Interviewer: What is the target, and where does the nanobody sit?

Designer: It is 50S ribosomal protein L32 from Verrucomicrobiae. The site is mostly helical and mixes nonpolar and charged side chains. Every structure and binding outcome here is computed, not measured.

Interviewer: The target sequence is: MATTQERNQNRSRPTKSNSERRKRQAVHRKRLVALGMDEAVVALMSSKDVRDKLKRPAKVAKEFADKK

The starting nanobody, numbered sequentially along its chain, is: QVQLQESGGGLVQPGGSLRLSCAASGSSFSKYIMGWYRQAPGKQREQVATISNNGKTYYADSVKGRFTISRDNAKNTVYLQMNSLKPEDTAVYYCNADGFSIGSGDEDSWGQGTQVTVSS

A model of the two together, with the target as the first chain:
């Protein structure tokens, strides 16, 4: 990854940072679907709600295990 | 919790159209991700069309271009316009309000379903 950047921009170079952020969000959404959430619902959730649900993945899995 | 009641199902010929309605009562309709799901005899229930609280949509591949989901938050109603109906669209159609995916933590709410039959 980049080794040098301005202090305020140190969190990543613009293109690489945006690309990595999109990849992490896609991984997060896939994790929720794998836990049992409907892909259509997960696709429409906000990034914040996706991250918040992943804070408690066992709770997500339990909720959707009972919905079958 | 929200209570849901579907209407608009029926018997229609192939190529025909139907419009399903889902009236919601109870708390804060506008916050829910809403959806239509269907289940044919002997098959698992499948997602058909889903709409976010701000109007973004997600369709099953099998219905893209033929079905349109919409919502009217002032009337607490979700619609499914079904055009170019095919025999394989025959199923019971269910309305869903997804409470779990939003910060409320509520359970999902489901309607009782409305039958759509596409047959000549």
């Amino acid at each position: 990854m980049a080794t040098t950047q301005e202090r305020n921009q140190n969190r990543s170079r613009p293109t690489k940072s945006n690309s990595e952020r999109r990849k992490r969000q896609a991984v997060h959404r896939k994790r929720l679907v794998a836990l049992g959430m409907d892909e259509a619902v997960v696709a429409l959730m906000s990034s914040k709600d996706v991250r918040d649900k992943l804070k408690r993945p066992a709770k997500v899995a339990k909720e959707f295990a009972d919905k079958k | 919790q929200v209570q849901l009641q579907e209407s608009g199902g029926g018997l229609v010929q192939p190529g025909g159209s139907l419009r399903l309605s889902c009236a919601a009562s109870g708390s804060s309709f506008s916050k829910y991700i809403m959806g239509w799901y269907r289940q044919a005899p002997g098959k698992q229930r499948e997602q058909v069309a889903t709409i976010s609280n701000n109007g973004k949509t997600y369709y099953a591949d099998s219905v893209k271009g033929r079905f349109t989901i919409s919502r009217d938050n002032a009337k607490n109603t979700v619609y499914l316009q079904m055009n170019s109906l095919k025999p394989e669209d025959t199923a019971v159609y269910y309305c869903n309000a997804d409470g779990f995916s939003i910060g409320s933590g509520d359970e999902d709410s489901w309607g009782q379903g409305t039958q759509v039959t596409v047959s000549s």

What forms the starting interface?

Designer: Binder Ile33, Thr50, Ser52 and Tyr58 gather around target Leu44. In the binder's CDR3 loop, Phe100 lies against target Met37, Lys53, Val60, Glu63 and Phe64. Each variant is compared with its parent, the best design so far.

Interviewer: With leucine in place of Phe100, tyrosine in place of Ile102 and asparagine in place of Asp108, does the binder retain less affinity?

Designer: Yes, less is predicted. The pose shifts, Leu100 trades the ring's broad contacts for target Met45 and Asp49, and neutral Asn108 gives up a salt bridge to target Lys67. The parent stays.

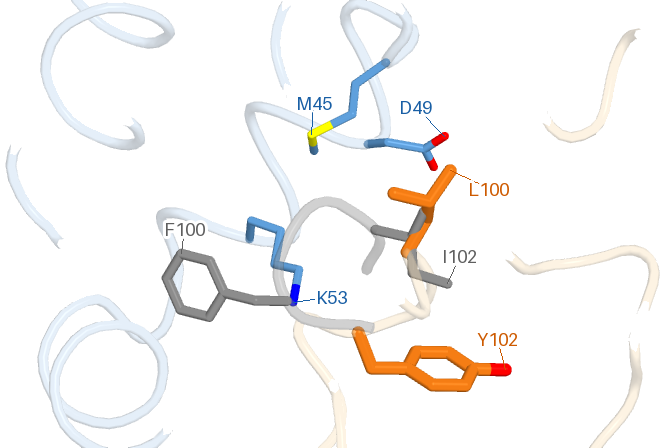
Leu100 and Tyr102 (orange) appear with target Met45, Asp49 and Lys53 (blue), with the old side chains (gray) laid onto the new pose. These views use one predicted model apiece and draw its polar contacts as dashes; the text counts only contacts that most of the models share.

Interviewer: Would asparagine in place of Ser52 and Asp106, with tyrosine in place of Asp98 and Ile102, hurt binding?

Designer: No, it should help, and this becomes the parent. Asp98 meets only target Val41, whereas Tyr98, in a shifted pose, adds target Met37 and Phe64 and hydrogen-bonds to target Glu63. A ring with a polar tip plausibly suits that mixed patch. Binder Asn52 also bonds to the backbone of target Leu44, so the credit can't be assigned.

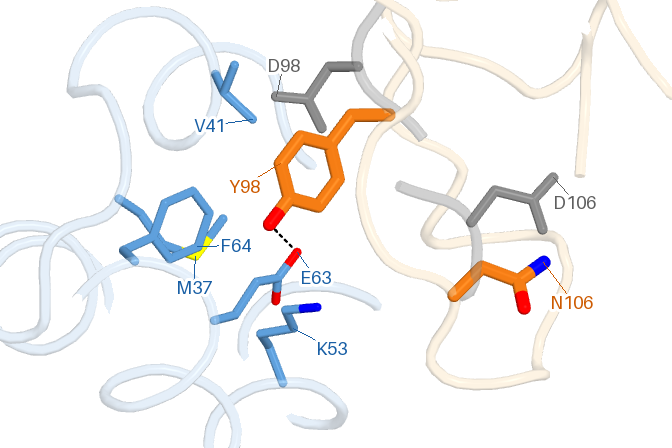
The Tyr98 and Asn106 replacements appear with target Met37, Val41, Glu63 and Phe64.

Interviewer: Better, worse or tie: leucine in place of Tyr98, threonine in place of Ser101 and arginine in place of Gly105?

Designer: Far worse, by prediction. No reliable pose emerges, so blaming the loss of Tyr98's packing and hydrogen bond is only an inference.

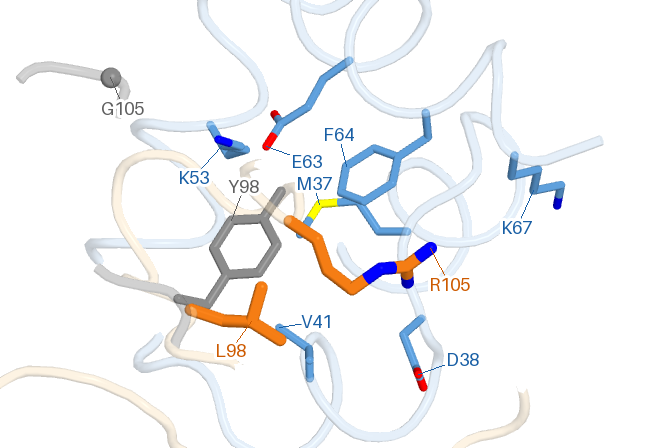
Leu98 and Arg105 are laid onto the parent's pose beside target Val41, Glu63 and Phe64.

Interviewer: How do arginine in place of Lys31, leucine in place of Phe100 and asparagine in place of Glu107 change binding?

Designer: They boost predicted binding and are carried forward. Glu107 only grazes target Glu63, while Asn107 hydrogen-bonds to it, perhaps because two negative charges no longer meet. Leu100 keeps the packing against target Met45 and Asp49, and Arg31 has no lasting contact here.

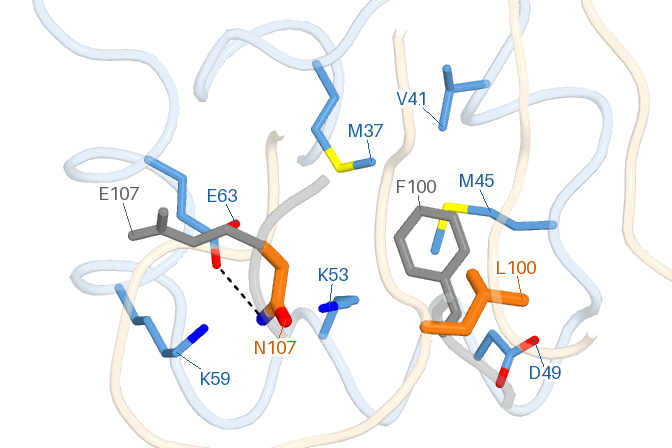
The Leu100 and Asn107 replacements appear with target Met45, Asp49 and Glu63.

Interviewer: Does affinity fall with tryptophan in place of Leu100 and Tyr102, and arginine in place of Ser101?

Designer: Yes, computed affinity falls. Arg101 gains a salt bridge to target Asp49, and both tryptophans add contacts. However, binder Ile33 loses target Met45 and Tyr98 stops packing against target Lys53, so the bulk may disturb the existing fit.

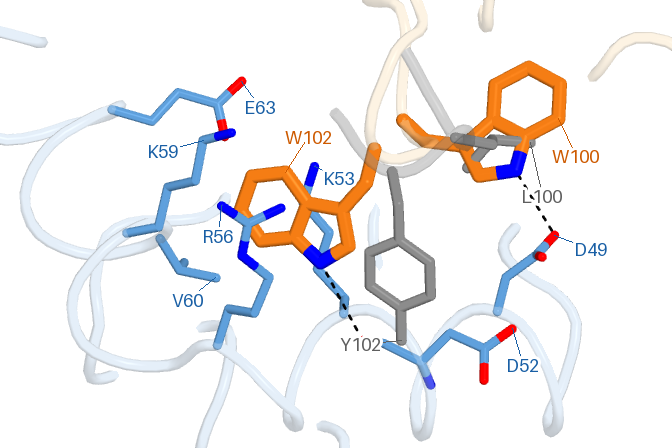
The Trp100 and Trp102 replacements appear with target Asp49, Asp52, Lys53 and Arg56.

Interviewer: Would phenylalanine in place of Thr50, methionine in place of Thr57 and tryptophan in place of Gly103 hurt?

Designer: Yes, they are predicted to hurt badly. Phe50 loses threonine's contact with target Leu44, and Trp103 loses glycine's backbone hydrogen bond to target Lys59. Both spots may lack room for rings.

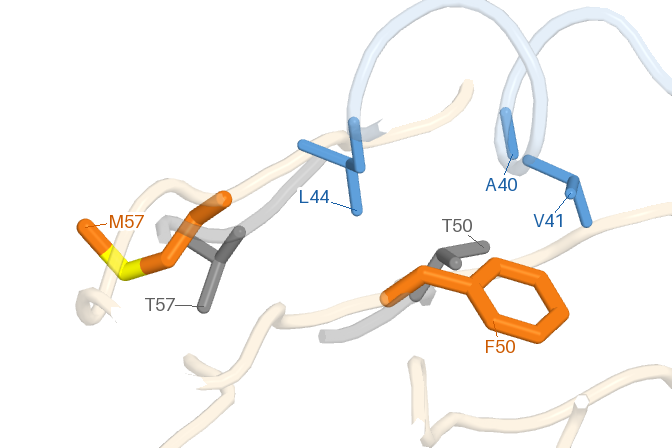
The Phe50 and Met57 replacements appear with target Ala40, Val41 and Leu44.

Interviewer: How would you tag arginine in place of Tyr98, asparagine in place of Gly99, tyrosine in place of Asn107 and serine in place of Asp108?

Designer: Worse, as modelled. The pose moves and Arg98 forms salt bridges with target Asp38 and Asp66, but it lacks tyrosine's packing against target Met37 and Phe64. Binder Ile33 also leaves target Leu44 and Met45. Charge pairs seem a poor trade for that nonpolar contact.

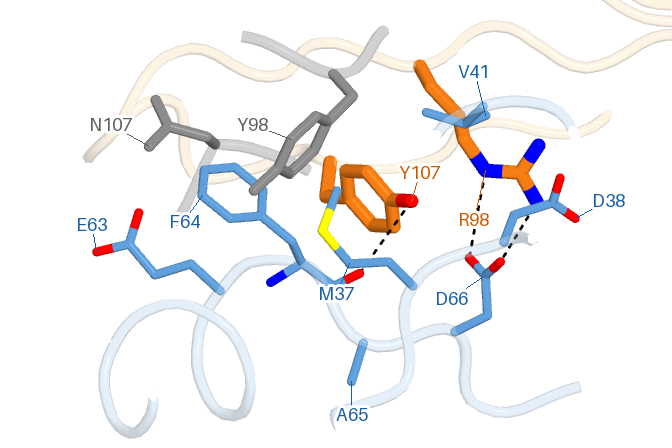
The Arg98 and Tyr107 replacements appear with target Asp38, Phe64 and Asp66.

Interviewer: What do tryptophan in place of Ile51, methionine in place of Thr57 and glutamate in place of Asp108 do?

Designer: They sharply erode predicted binding. There is no dependable pose, so contacts can't explain the drop.

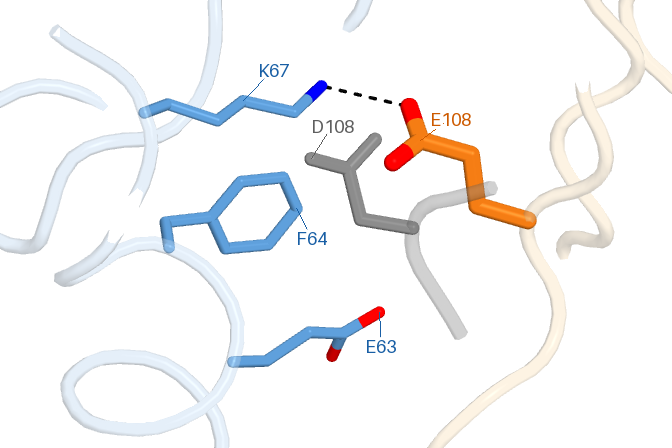
The Glu108 replacement appears with target Glu63, Phe64 and Lys67.

Interviewer: Is less affinity retained with tyrosine in place of Ile51, arginine in place of Tyr98 and phenylalanine in place of Tyr102?

Designer: Yes, far less is expected, and the pose is uncertain. Losing Tyr98's contacts may matter. Ile51 hardly reaches the target, so its role could be to support the binder's fold.

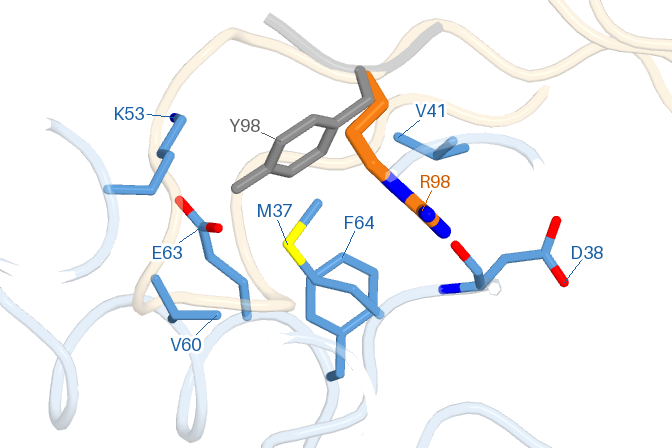
Arg98 is laid onto the parent's pose beside target Met37, Val41 and Phe64.

Interviewer: Would histidine in place of Tyr98 and Asp108, leucine in place of Ser101 and arginine in place of Tyr102 hurt?

Designer: Yes, that is predicted to hurt. His98 still touches target Val41 and Phe64 but lacks tyrosine's hydrogen bonds to target Lys53 and Glu63. Arg102 also brings positive charge near target Lys55, which probably repels it.

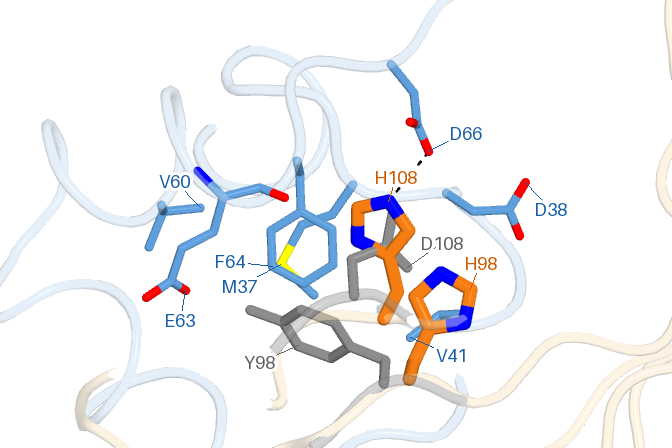
The His98 and His108 replacements appear with target Val41, Glu63 and Phe64.

Interviewer: Better, worse or tie: arginine in place of binder Lys56, serine in place of Tyr102 and Gly105, and proline in place of Asn107?

Designer: Worse, in the prediction. Ser102 loses the ring's contact with target Asp52, and Ser105 loses the backbone bond to target Lys59. Pro107, which can't donate hydrogen bonds, merely rests against target Glu63.

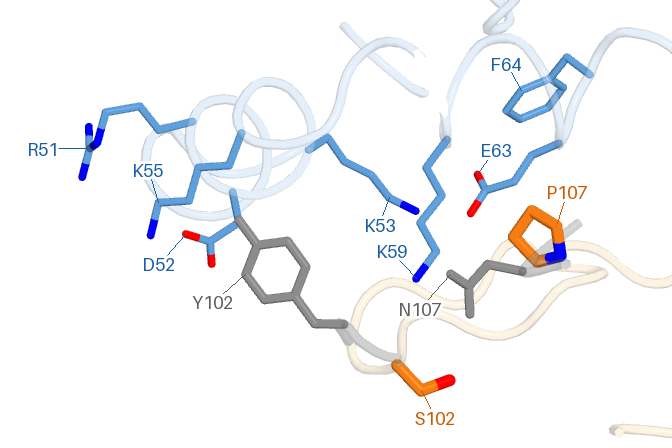
The Pro107 and Ser102 replacements appear with target Asp52, Lys59 and Glu63.

Interviewer: How does binding change with serine in place of Thr50, lysine in place of Gly105 and glutamine in place of Asn106?

Designer: Modelled binding weakens. Without threonine's methyl group, Ser50 only brushes target Ala40 and Leu44. Lys105 loses the bond to target Lys59, and Gln106 comes away from target Glu63.

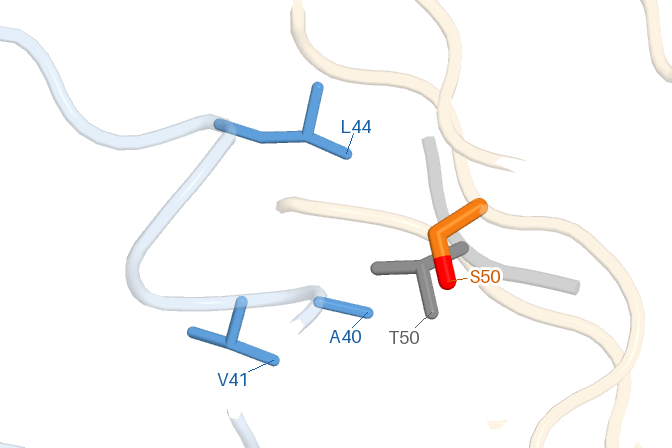
The Ser50 replacement appears with target Ala40, Val41 and Leu44.

Interviewer: Does affinity drop with asparagine in place of Ile51, isoleucine in place of Thr57 and glycine in place of Leu100?

Designer: Yes, predicted affinity drops steeply. Glycine removes the side chain that covers target Met45 and Asp49, but without a trustworthy pose the cause stays open.

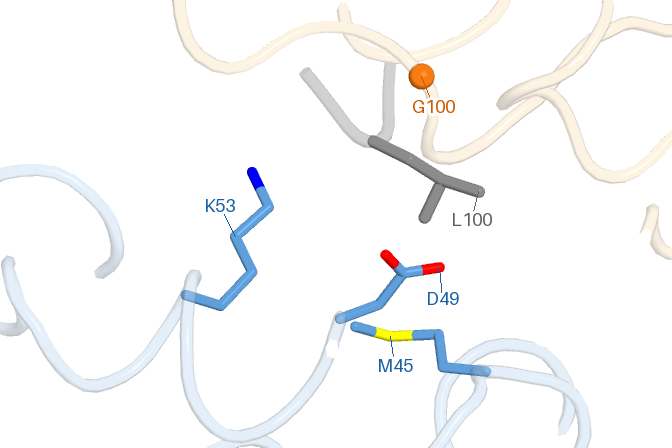
The Gly100 replacement appears with target Met45, Asp49 and Lys53.

Interviewer: Would proline in place of Gly99, aspartate in place of Gly105 and tyrosine in place of Asp108 hurt?

Designer: Yes, weaker binding is expected. Tyr108 packs more widely than aspartate, but the glycines' backbone bonds to target Lys53 and Lys59 disappear, possibly because the loop bends differently.

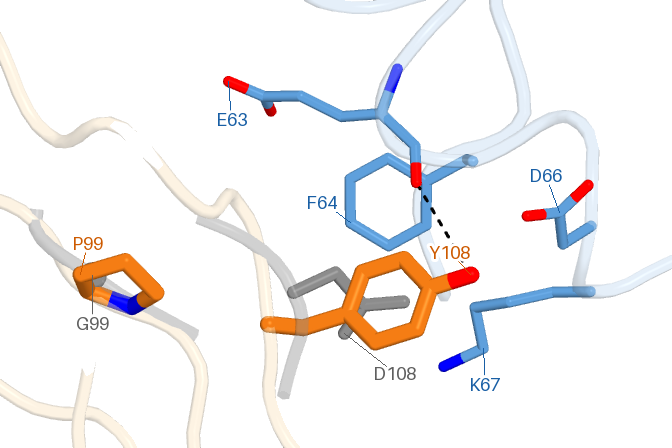
The Tyr108 and Pro99 replacements appear with target Glu63, Phe64 and Lys67.

Interviewer: Which tag fits glutamate in place of Gly103, lysine in place of Asn107 and valine in place of Asp108?

Designer: Far worse, as computed. Glu103 loses the bond to target Lys59, Lys107 keeps only its backbone bond to target Glu63, and Val108 scarcely reaches target Phe64.

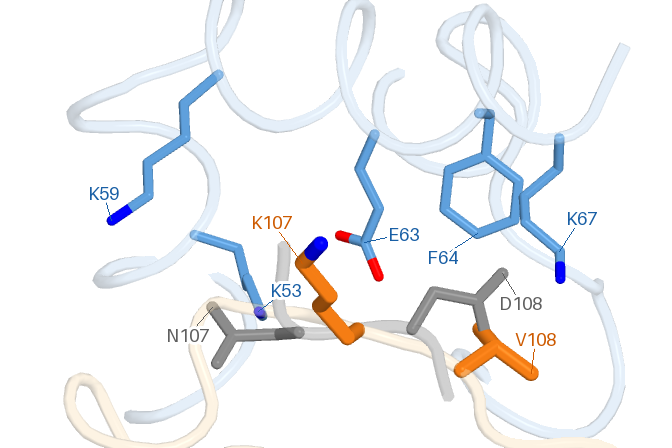
The Lys107 and Val108 replacements appear with target Lys59, Glu63 and Phe64.

Interviewer: What happens with valine in place of Thr50, arginine in place of Gly99, and glycine in place of Tyr102 and Asn107?

Designer: Predicted binding erodes severely. Val50 and Arg99 preserve the parent's contacts, which points suspicion at the new glycines. They give up packing against target Asp52 and hydrogen bonds to target Glu63, and may loosen the loop.

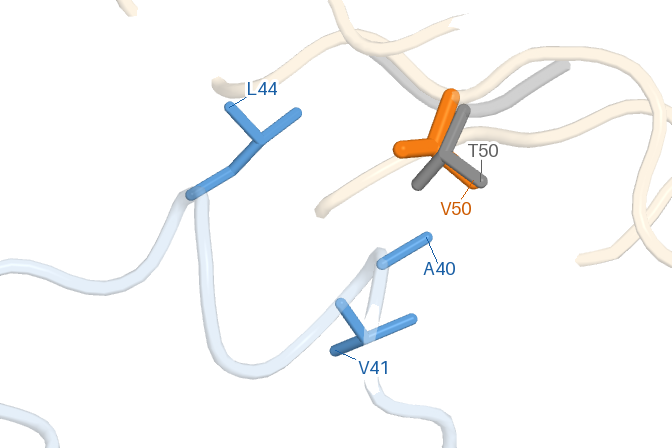
The Val50 replacement appears with target Ala40, Val41 and Leu44.

Interviewer: Does a variant with isoleucine in place of Tyr98, tryptophan in place of Leu100 and arginine in place of Gly105 retain less affinity?

Designer: Yes, much less in the model. The pose shifts, Ile98 keeps only target Val41, and Arg105 loses the bond to target Lys59. Trp100 reaches the same partners as leucine.

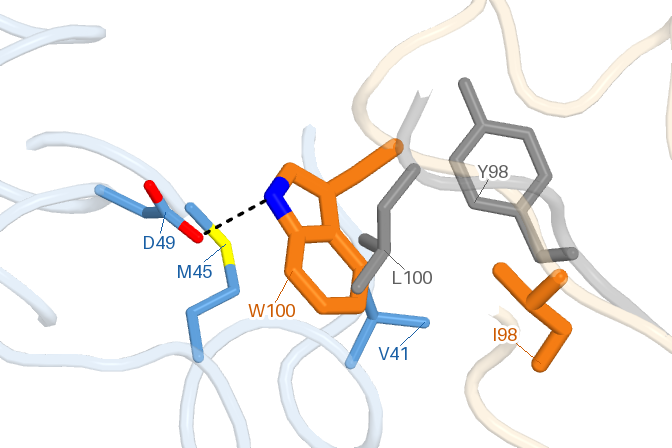
Ile98 and Trp100 appear with target Val41, Met45 and Asp49, with the parent laid onto the new pose.

Interviewer: Would valine in place of Tyr58, tyrosine in place of Gly99 and asparagine in place of Asp108 hurt?

Designer: No, they are predicted to help, and this becomes the parent. Asn108 keeps target Phe64 and adds a hydrogen bond to the backbone of target Glu63, perhaps easier without a negative charge. Tyr99 preserves the backbone bond to target Lys53, while Val58 gives up target Ala43 but holds target Ala40 and Leu44. Asn108 also occurs in the losing first variant, so context seems to matter.

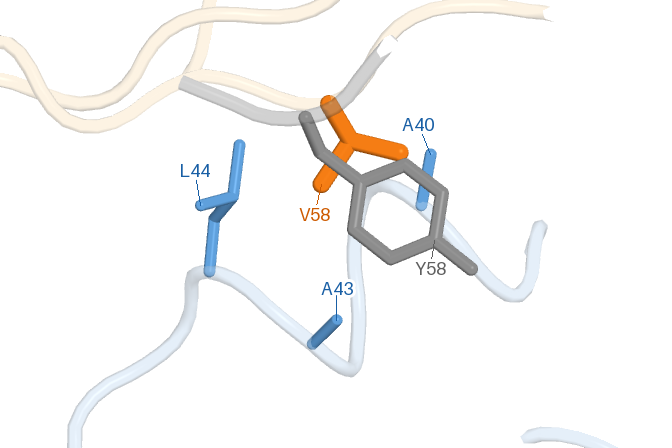
The Val58 replacement appears with target Ala40, Ala43 and Leu44.

Interviewer: Which design is best overall?

Designer: That last variant, which has a confidently modelled interface and is predicted to bind far better than the start: QVQLQESGGGLVQPGGSLRLSCAASGSSFSRYIMGWYRQAPGKQREQVATINNNGKTVYADSVKGRFTISRDNAKNTVYLQMNSLKPEDTAVYYCNAYYLSYGSGNNNSWGQGTQVTVSS

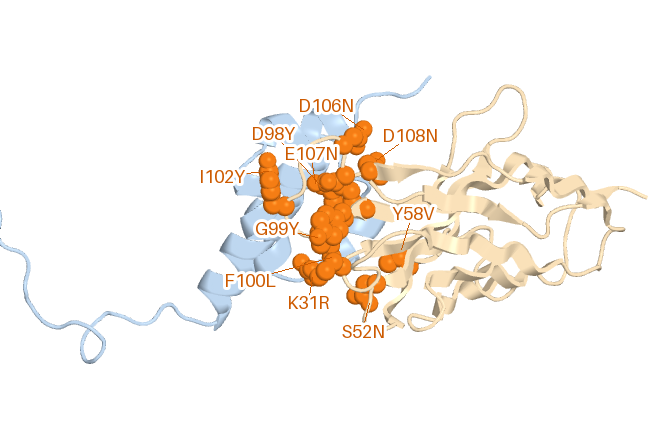
The final complex shows the target in pale blue and the binder in pale orange, with side chains changed from the start as orange spheres.

Interviewer: So what does this target want from a binder?

Designer: The replacements come in groups, so each preference is an inference. The predictions favor tyrosine at binder position 98, with its ring against target Met37, Val41 and Phe64 and hydrogen bonds to target Lys53 and Glu63. They favor modest side chains over target Ala40, Leu44 and Met45, supplied by binder Ile33, Thr50, Asn52, Val58 and Leu100.

Near target Glu63, they favor neutral asparagines over acids at binder positions 106 to 108. They also favor glycines at binder positions 103 and 105, whose backbones bond to target Lys59. They count against replacing those glycines or binder Thr50, Ile51 or Tyr98, and against adding bulk or salt bridges at the expense of the existing packing.